The target was a YhcH/YjgK/YiaL family protein from Streptococcus: MIYDHLLNLTHYKDINPNLDLAIDYLLSHDLRNLDIGTYHISPEVILMVQSNQLSESFDHIFEYHKKYLDIHYVIEGHEVIKLGKGDKVEVEEYLGDIGFIKCSEETSFDLRDNYIAFFFPEEAHQPNGMGSLGNYVKKGVLKVLMA

The starting design was a 65-residue minibinder: QHQHDDALAELELMERLSQMRNRLRVAQHAAIQSNSEGAHRLAAEVRRAFRELLRAARRYFRRQQ

A model of the two together, with the target as the first chain:
Amino acid sequence: MIYDHLLNLTHYKDINPNLDLAIDYLLSHDLRNLDIGTYHISPEVILMVQSNQLSESFDHIFEYHKKYLDIHYVIEGHEVIKLGKGDKVEVEEYLGDIGFIKCSEETSFDLRDNYIAFFFPEEAHQPNGMGSLGNYVKKGVLKVLMA
Amino acid sequence: QHQHDDALAELELMERLSQMRNRLRVAQHAAIQSNSEGAHRLAAEVRRAFRELLRAARRYFRRQQ
């Protein structure tokens, strides 16, 4: 898991060529004026621009992936995103590249002011937590094929 | 091209599941806060929609095996 400012993302290059492409895209493009939709940066790097309703986190249910790395970037608003840790119990059958898992421990991160979170394959995360700037967020989610 | 199109369809379906799970969390939280019969009914309806999407996704991925 990585949590850092947009301007520090060059520190994480040379891990995976698809991740390099995603980082280069984020450093060279302004996402503020993109419409809600799906953008194909490459066959292996997909940007999804979303408007999501936020909520208080209460259920301790997280999602995870095995093929794709997630990058979460808030374009407008404030989201709390969580890393799931501790004891883990699957709550649904793993399907395609998504699973849902209950975690006994968590760490929270503020997504705002060009701070970005990366969740590698197998890392449990819960997006769309309530921040301080209203009940909605406009965000970009990059899906980066790792293997 | 067939492999590429399948990968995009899978990503879109996975994102729909993630989005529907978020909608369920919102509805369940609202039901907890209000504790009203209508809010609990709405949360149950959203849970049913999530389960239907899961069932459809299972059928899709079983065809890929």
């Amino acid at each position: 898991m990585i949590y850092d400012h947009l301007l520090n993302l060059t520190h994480y290059k040379d891990i995976n060529p698809n991740l390099d492409l995603a980082i280069d895209y984020l450093l060279s493009h302004d996402l503020r004026n993109l419409d809600i939709g799906t953008y194909h940066i490459s066959p292996e790097v997909i940007l999804m621009v979303q408007s999501n309703q936020l909520s208080e986190s209460f259920d301790h249910i997280f999602e995870y992936h095995k093929k794709y790395l997630d990058i979460h970037y808030v374009i407008e608003g404030h989201e709390v995103i969580k890393l799931g840790k501790g004891d883990k119990v699957e709550v649904e059958e793993y399907l395609g590249d998504i699973g849902f898992i209950k975690c006994s421990e968590e760490t929270s991160f503020d997504l705002r002011d060009n701070y970005i979170a990366f969740f590698f394959p197998e890392e449990a995360h819960q997006p769309n937590g309530m921040g301080s700037l209203g009940n909605y967020v406009k965000k970009g989610v990059l899906k980066v094929l790792m293997a | 091209q067939h492999q590429h199109d399948d990968a995009l369809a899978e990503l879109e379906l996975m994102e729909r599941l993630s989005q529907m799970r978020n909608r369920l969390r919102v509805a369940q939280h609202a039901a907890i806060q209000s504790n009203s019969e209508g809010a609990h009914r709405l949360a149950a309806e959203v849970r049913r929609a999530f389960r239907e999407l899961l069932r459809a996704a299972r059928r899709y991925f079983r065809r890929q095996q």

The site spanned target strands bearing I46, M48, Q50, E63, I98 and F100, along with loops around F58 and from E92 to D97. The binder's first helix lay across this surface, and its second met the E92 loop. All structures and effects described here were computed, and none was measured. Each round altered the parent, meaning the best design up to that point.

In round 1, the L54->P variant showed greatly reduced predicted binding. The leucine, in the second helix, had packed against target E92, whereas proline only grazed target L95. Proline cannot donate a helical backbone hydrogen bond, so it probably distorted the helix. Contacts shifted along the first helix too, where R25 and Q28 lost target F58.

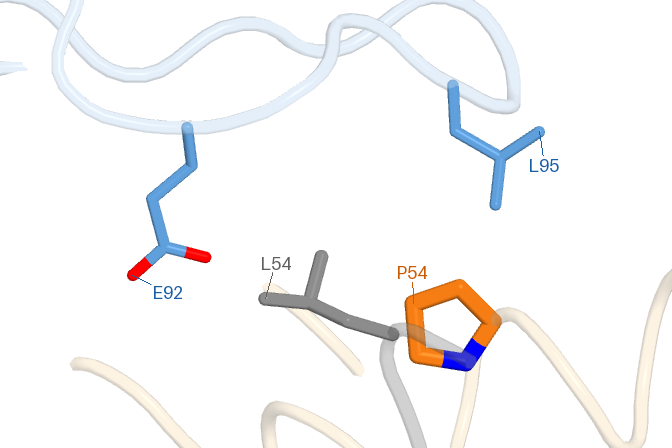
L54->P is shown near target E92 and L95, with the old side chain gray, the new one orange and target residues blue. In every panel, a dashed line is a polar contact in that particular model; the text goes by what most predictions agree on, which may be fewer bonds.

When H29->Q was applied in round 2, predicted binding stayed about level. Like the histidine, this first-helix glutamine lay against target E56 and F58. It also reached S55 and hydrogen-bonded to the E56 backbone, but binder R25 lost contact with F58. The extra hydrogen bond brought no net benefit, and the parent was kept.

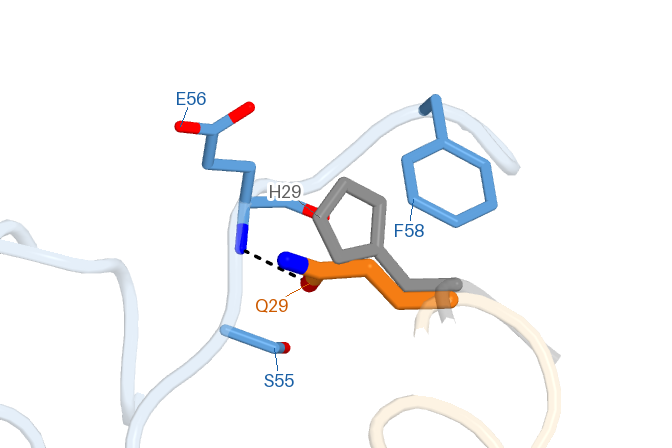
H29->Q is shown with target S55, E56 and F58.

For Q28->F, in round 3, the computed result was weaker binding. The glutamine had rested on target F58, yet the phenylalanine found no lasting contact, even with an aromatic partner nearby. Binder R25 also lost F58 and its hydrogen bond to the target I61 backbone, suggesting that the bulky ring unsettled this end of the interface.

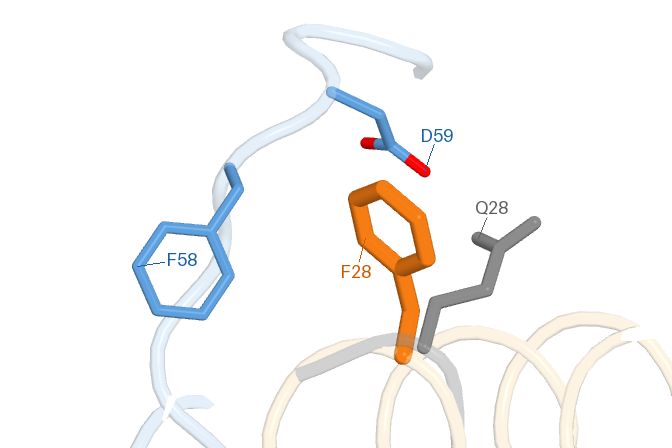
Q28->F is shown with target F58 and D59.

Round 4 introduced R51->E in the second helix, with an essentially neutral influence on predicted binding. The arginine's salt bridge to target E92 disappeared, and glutamate formed nothing in its place. That ion pair apparently contributed little, as is common where water competes for the charges.

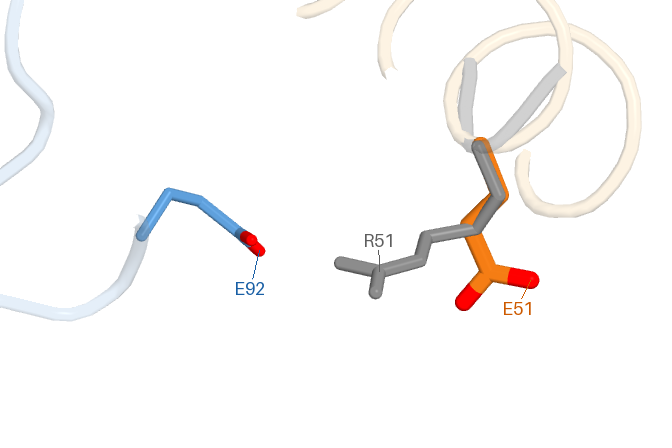
R51->E is shown with target E92.

In round 5, Q28->F + L54->K yielded a binder predicted to grip far less firmly than the parent. F28 again lacked a partner. K54 lay against target E92 without forming a salt bridge, while binder R51 and R58 lost theirs to that residue. Since Q28->F alone had been less damaging, the lysine probably added to the loss, perhaps by replacing hydrophobic packing with a charge beside two arginines.

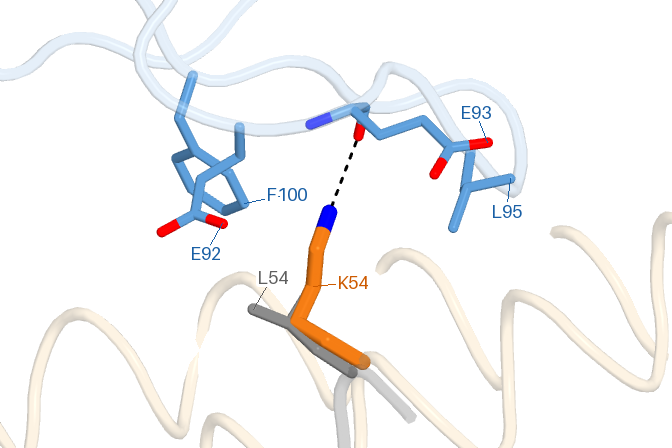
L54->K is shown with target E92, E93, L95 and F100.

The R62->Q variant of round 6 showed nearly unchanged predicted binding. Near the end of the second helix, the arginine had only brushed target E93, and glutamine made no persistent contact, so there was little to lose. The starting design remained the parent.

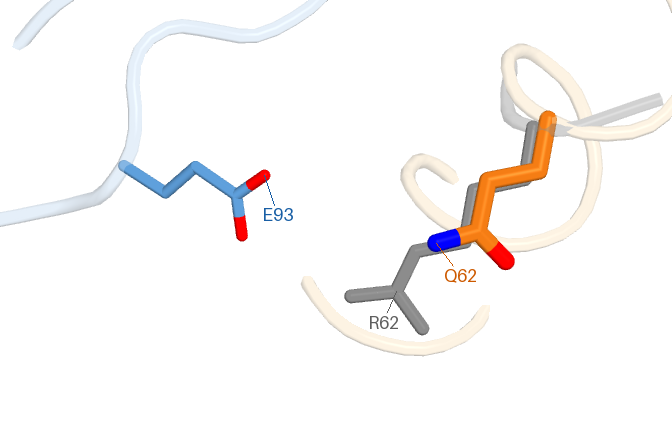
R62->Q is shown with target E93.

With E15->D + H29->W in round 7, predicted binding went up. The shorter D15 preserved the glutamate's packing on target M48 and its hydrogen bond to Q50. W29 met target E56 and F58, as histidine had. A broader ring may have covered that loop better, or aspartate may have held its hydrogen bond with less flexibility, but neither change was tested alone. Both were carried forward in the new parent.

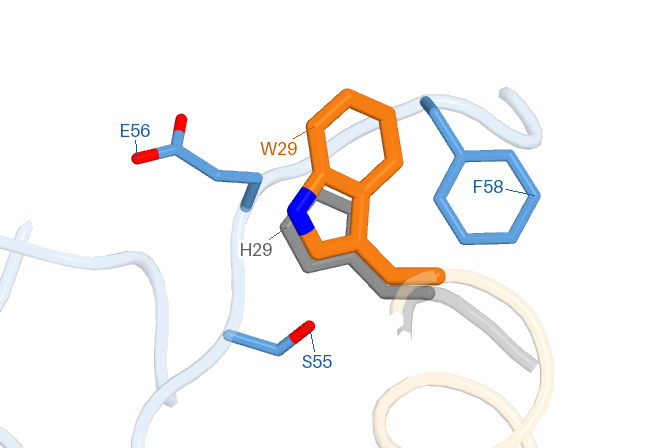
H29->W is shown with target S55, E56 and F58.

Round 8, L8->M + L11->Q, gave weaker computed binding. Early in the first helix, L8 had packed on target H40, and L11 on target I46, Y68 and K143. Neither replacement held a contact, and the binder adopted a different pose. Polar glutamine plausibly suited the largely hydrophobic patch poorly, although the methionine may have shared responsibility.

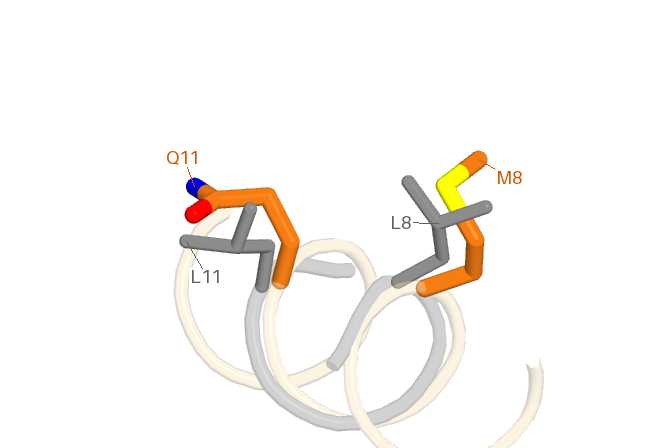
L8->M + L11->Q is shown with the old binder laid onto the new pose, and no target residue close enough to draw.

In round 9, M14->E in the first helix was predicted to favor binding. Methionine had packed against target G96, D97 and I98. Glutamate retained the latter two contacts and added a hydrogen bond to the D97 backbone. That bond seemingly outweighed repulsion from the nearby D97 carboxylate, a reminder that an acidic residue still offers a backbone donor. This variant became the parent.

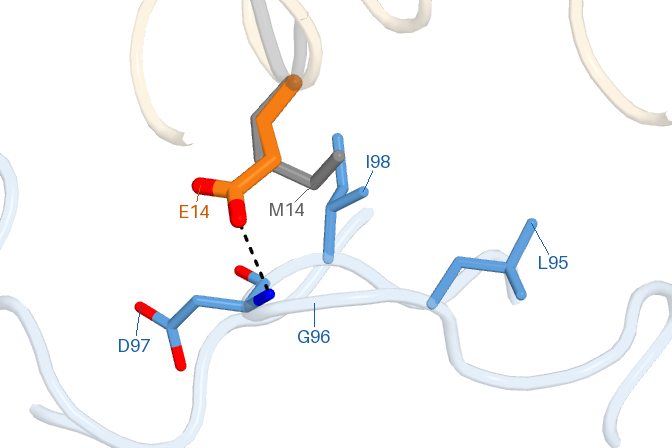
M14->E is shown with target L95, G96, D97 and I98.

In round 10, L11->H + R21->W produced a binder expected to hold the target far less firmly. The changes removed both the leucine on target I46, Y68 and K143 and the arginine that paired with target D59 while lying across I61 and F100. No reliable pose emerged, so the new side chains' contacts could not be judged, nor the loss assigned to either one.

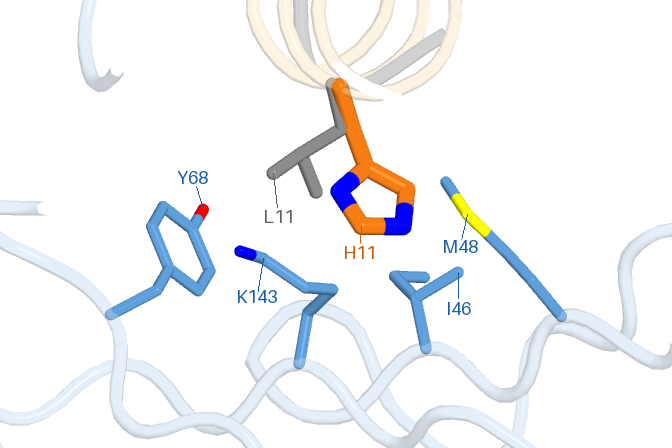
L11->H is shown with target I46, M48, Y68 and K143, with the variant laid onto the earlier design's pose.

The A44->E + R62->D variant of round 11 showed little change in predicted binding. Position 44, in the second helix, had no stable target contact before or after. In this parent R62 formed a salt bridge with target E93, which aspartate gave up at no evident cost.

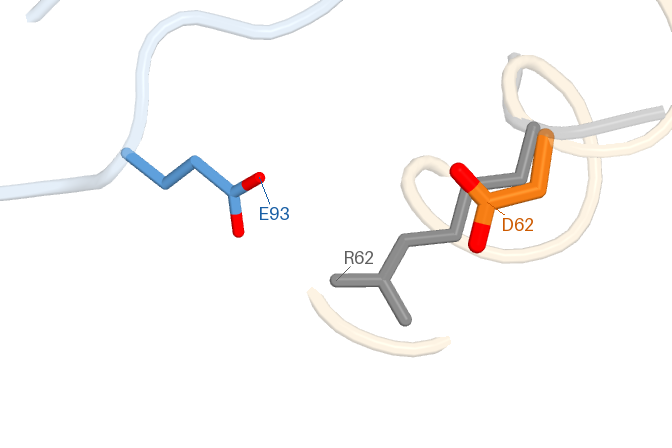
R62->D is shown with target E93.

When R58->K was made in round 12, predicted binding stayed roughly flat. Lysine, also long and positively charged, reproduced this second-helix arginine's salt bridge to target E93 and its packing on L95. The parent was retained.

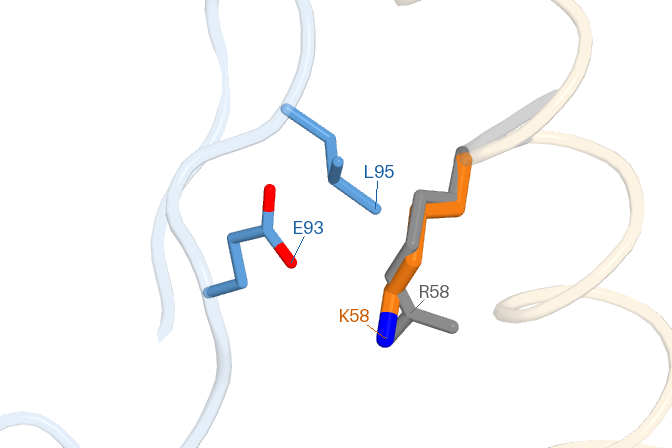
R58->K is shown with target E93 and L95.

For D6->Q + R58->K, in round 13, computed binding was essentially unaltered. Neither side chain at position 6, early in the first helix, engaged the target. K58 still lay against target E93 and L95, this time without the salt bridge, suggesting that this ion pair was also dispensable.

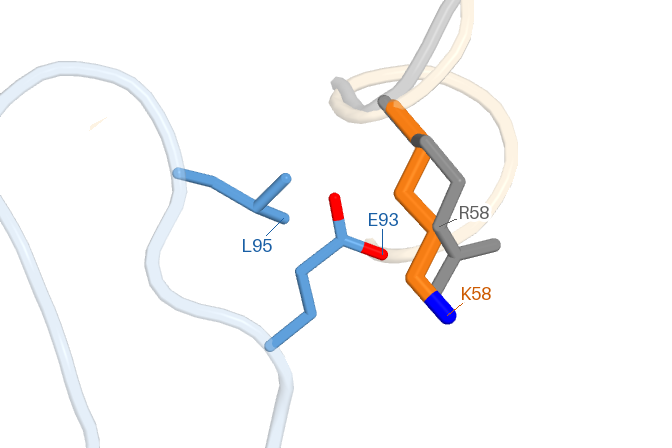
R58->K, from the paired change, is shown with target E93 and L95.

In round 14, R51->V + R62->H had a broadly neutral influence on predicted binding. Valine gave up the salt bridge to target E92, and histidine replaced the one to E93 with a hydrogen bond. The acidic loop again seemed tolerant of losing its charged partners.

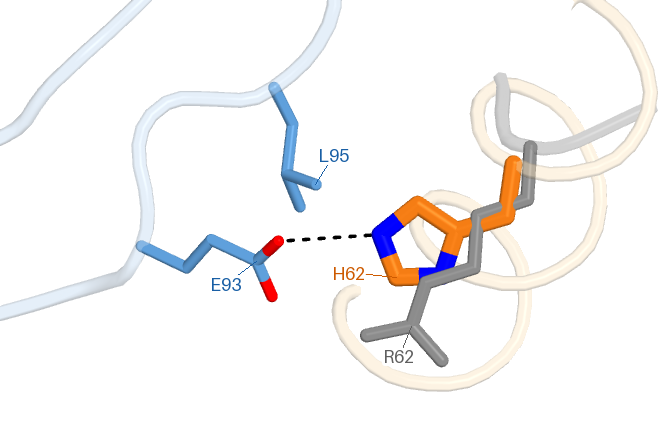
R62->H is shown with target E93 and L95.

In round 15, R21->M + R51->D yielded a binder predicted to grip less firmly than the parent. Methionine kept contact with target F100 but lost I61 and the D59 salt bridge, and D51 no longer engaged target E92. Because position 51 had tolerated glutamate and valine, the loss of R21 was the likelier cause. Arginine there could supply both a charged tip and a long stem for packing.

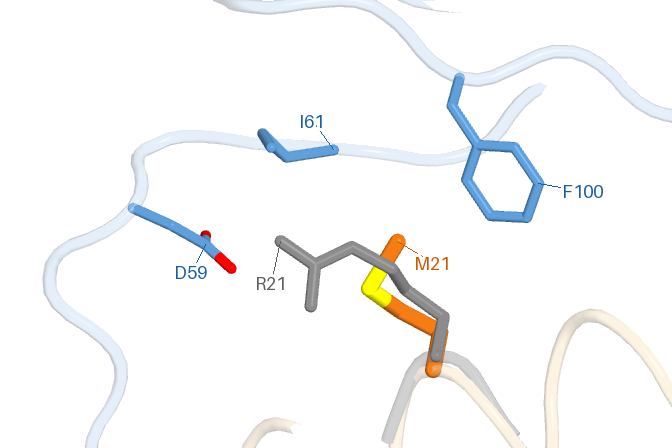
R21->M is shown with target D59, I61 and F100.

The N22->S + R25->A variant of round 16 showed reduced predicted binding. Midway along the first helix, serine hydrogen-bonded to target N128 but lost the asparagine's bond to the Q53 backbone. R25 had packed on target S55, F58 and Q126, paired with D59 and hydrogen-bonded to the I61 backbone, whereas alanine only skimmed S55 and E56. Shortening both side chains dismantled a network that new contacts from binder V26 and W29 apparently could not replace.

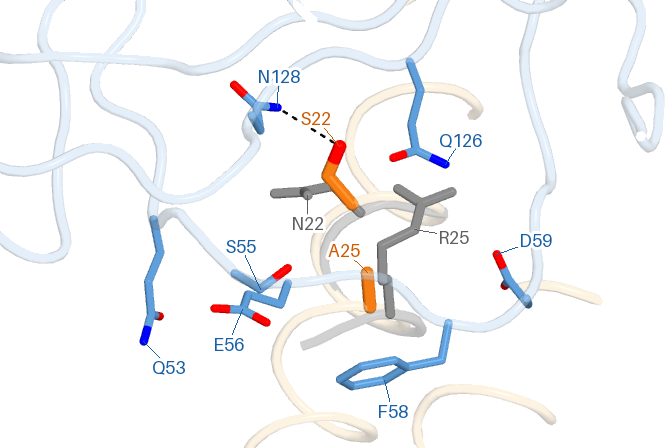
N22->S + R25->A is shown with target Q53, S55, E56, F58, D59, Q126 and N128.

With S18->R in round 17, predicted binding went down. This first-helix serine had hydrogen-bonded to target E63. Arginine formed a salt bridge with E63 instead, but brought its charge close to target K143, while binder L17 lost contact with F100. Repulsion and crowding probably outweighed the new ion pair.

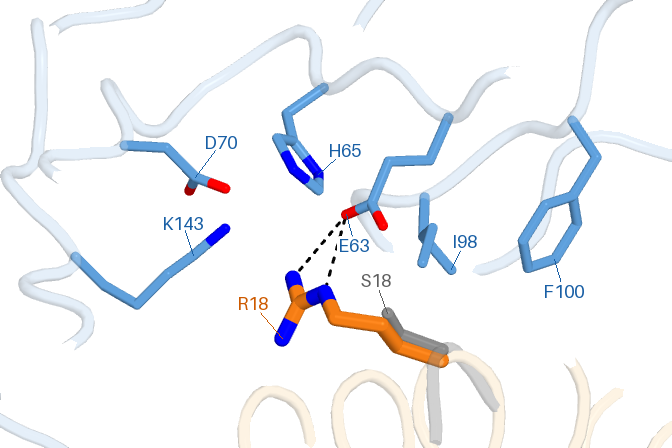
S18->R is shown with target E63, H65, D70, I98, F100 and K143.

The best design was therefore that of round 9, carrying M14->E + E15->D + H29->W. It had a confidently modelled interface and was predicted to bind far better than the starting design.

Its sequence was: QHQHDDALAELELEDRLSQMRNRLRVAQWAAIQSNSEGAHRLAAEVRRAFRELLRAARRYFRRQQ

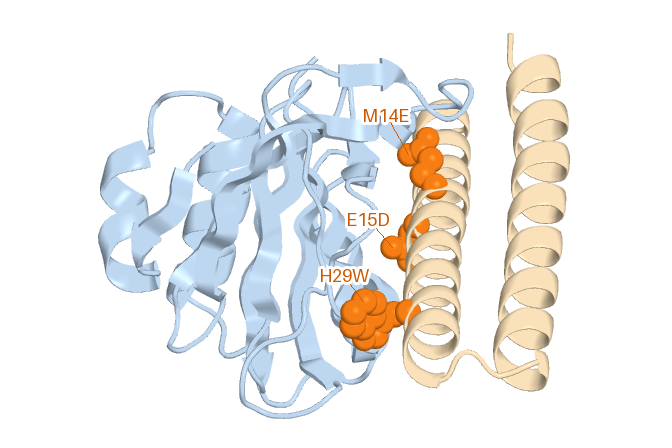
The final complex is shown with the target pale blue, the binder pale orange and the side chains that differ from the start as orange spheres.

Overall, the predictions favored an interface carried mainly by the binder's first helix. They preferred a small hydrogen-bonding residue at 18 facing target E63, and an acceptor such as glutamate at 14 for the target D97 backbone. D15 on target Q50 and W29 on the F58 loop were favored as a pair. Other paired changes pointed, less conclusively, to keeping leucine at 11 on target I46 and Y68, asparagine at 22 for the Q53 backbone, and long cationic side chains at 21 and 25 around D59 and I61.

In the second helix, the predictions favored leucine at 54, while individual salt bridges from positions 51, 58 and 62 to target E92 and E93 appeared optional. They argued against proline and probably lysine at 54, phenylalanine in place of Q28, polar replacements for L11, and a large positive side chain at 18 near target K143.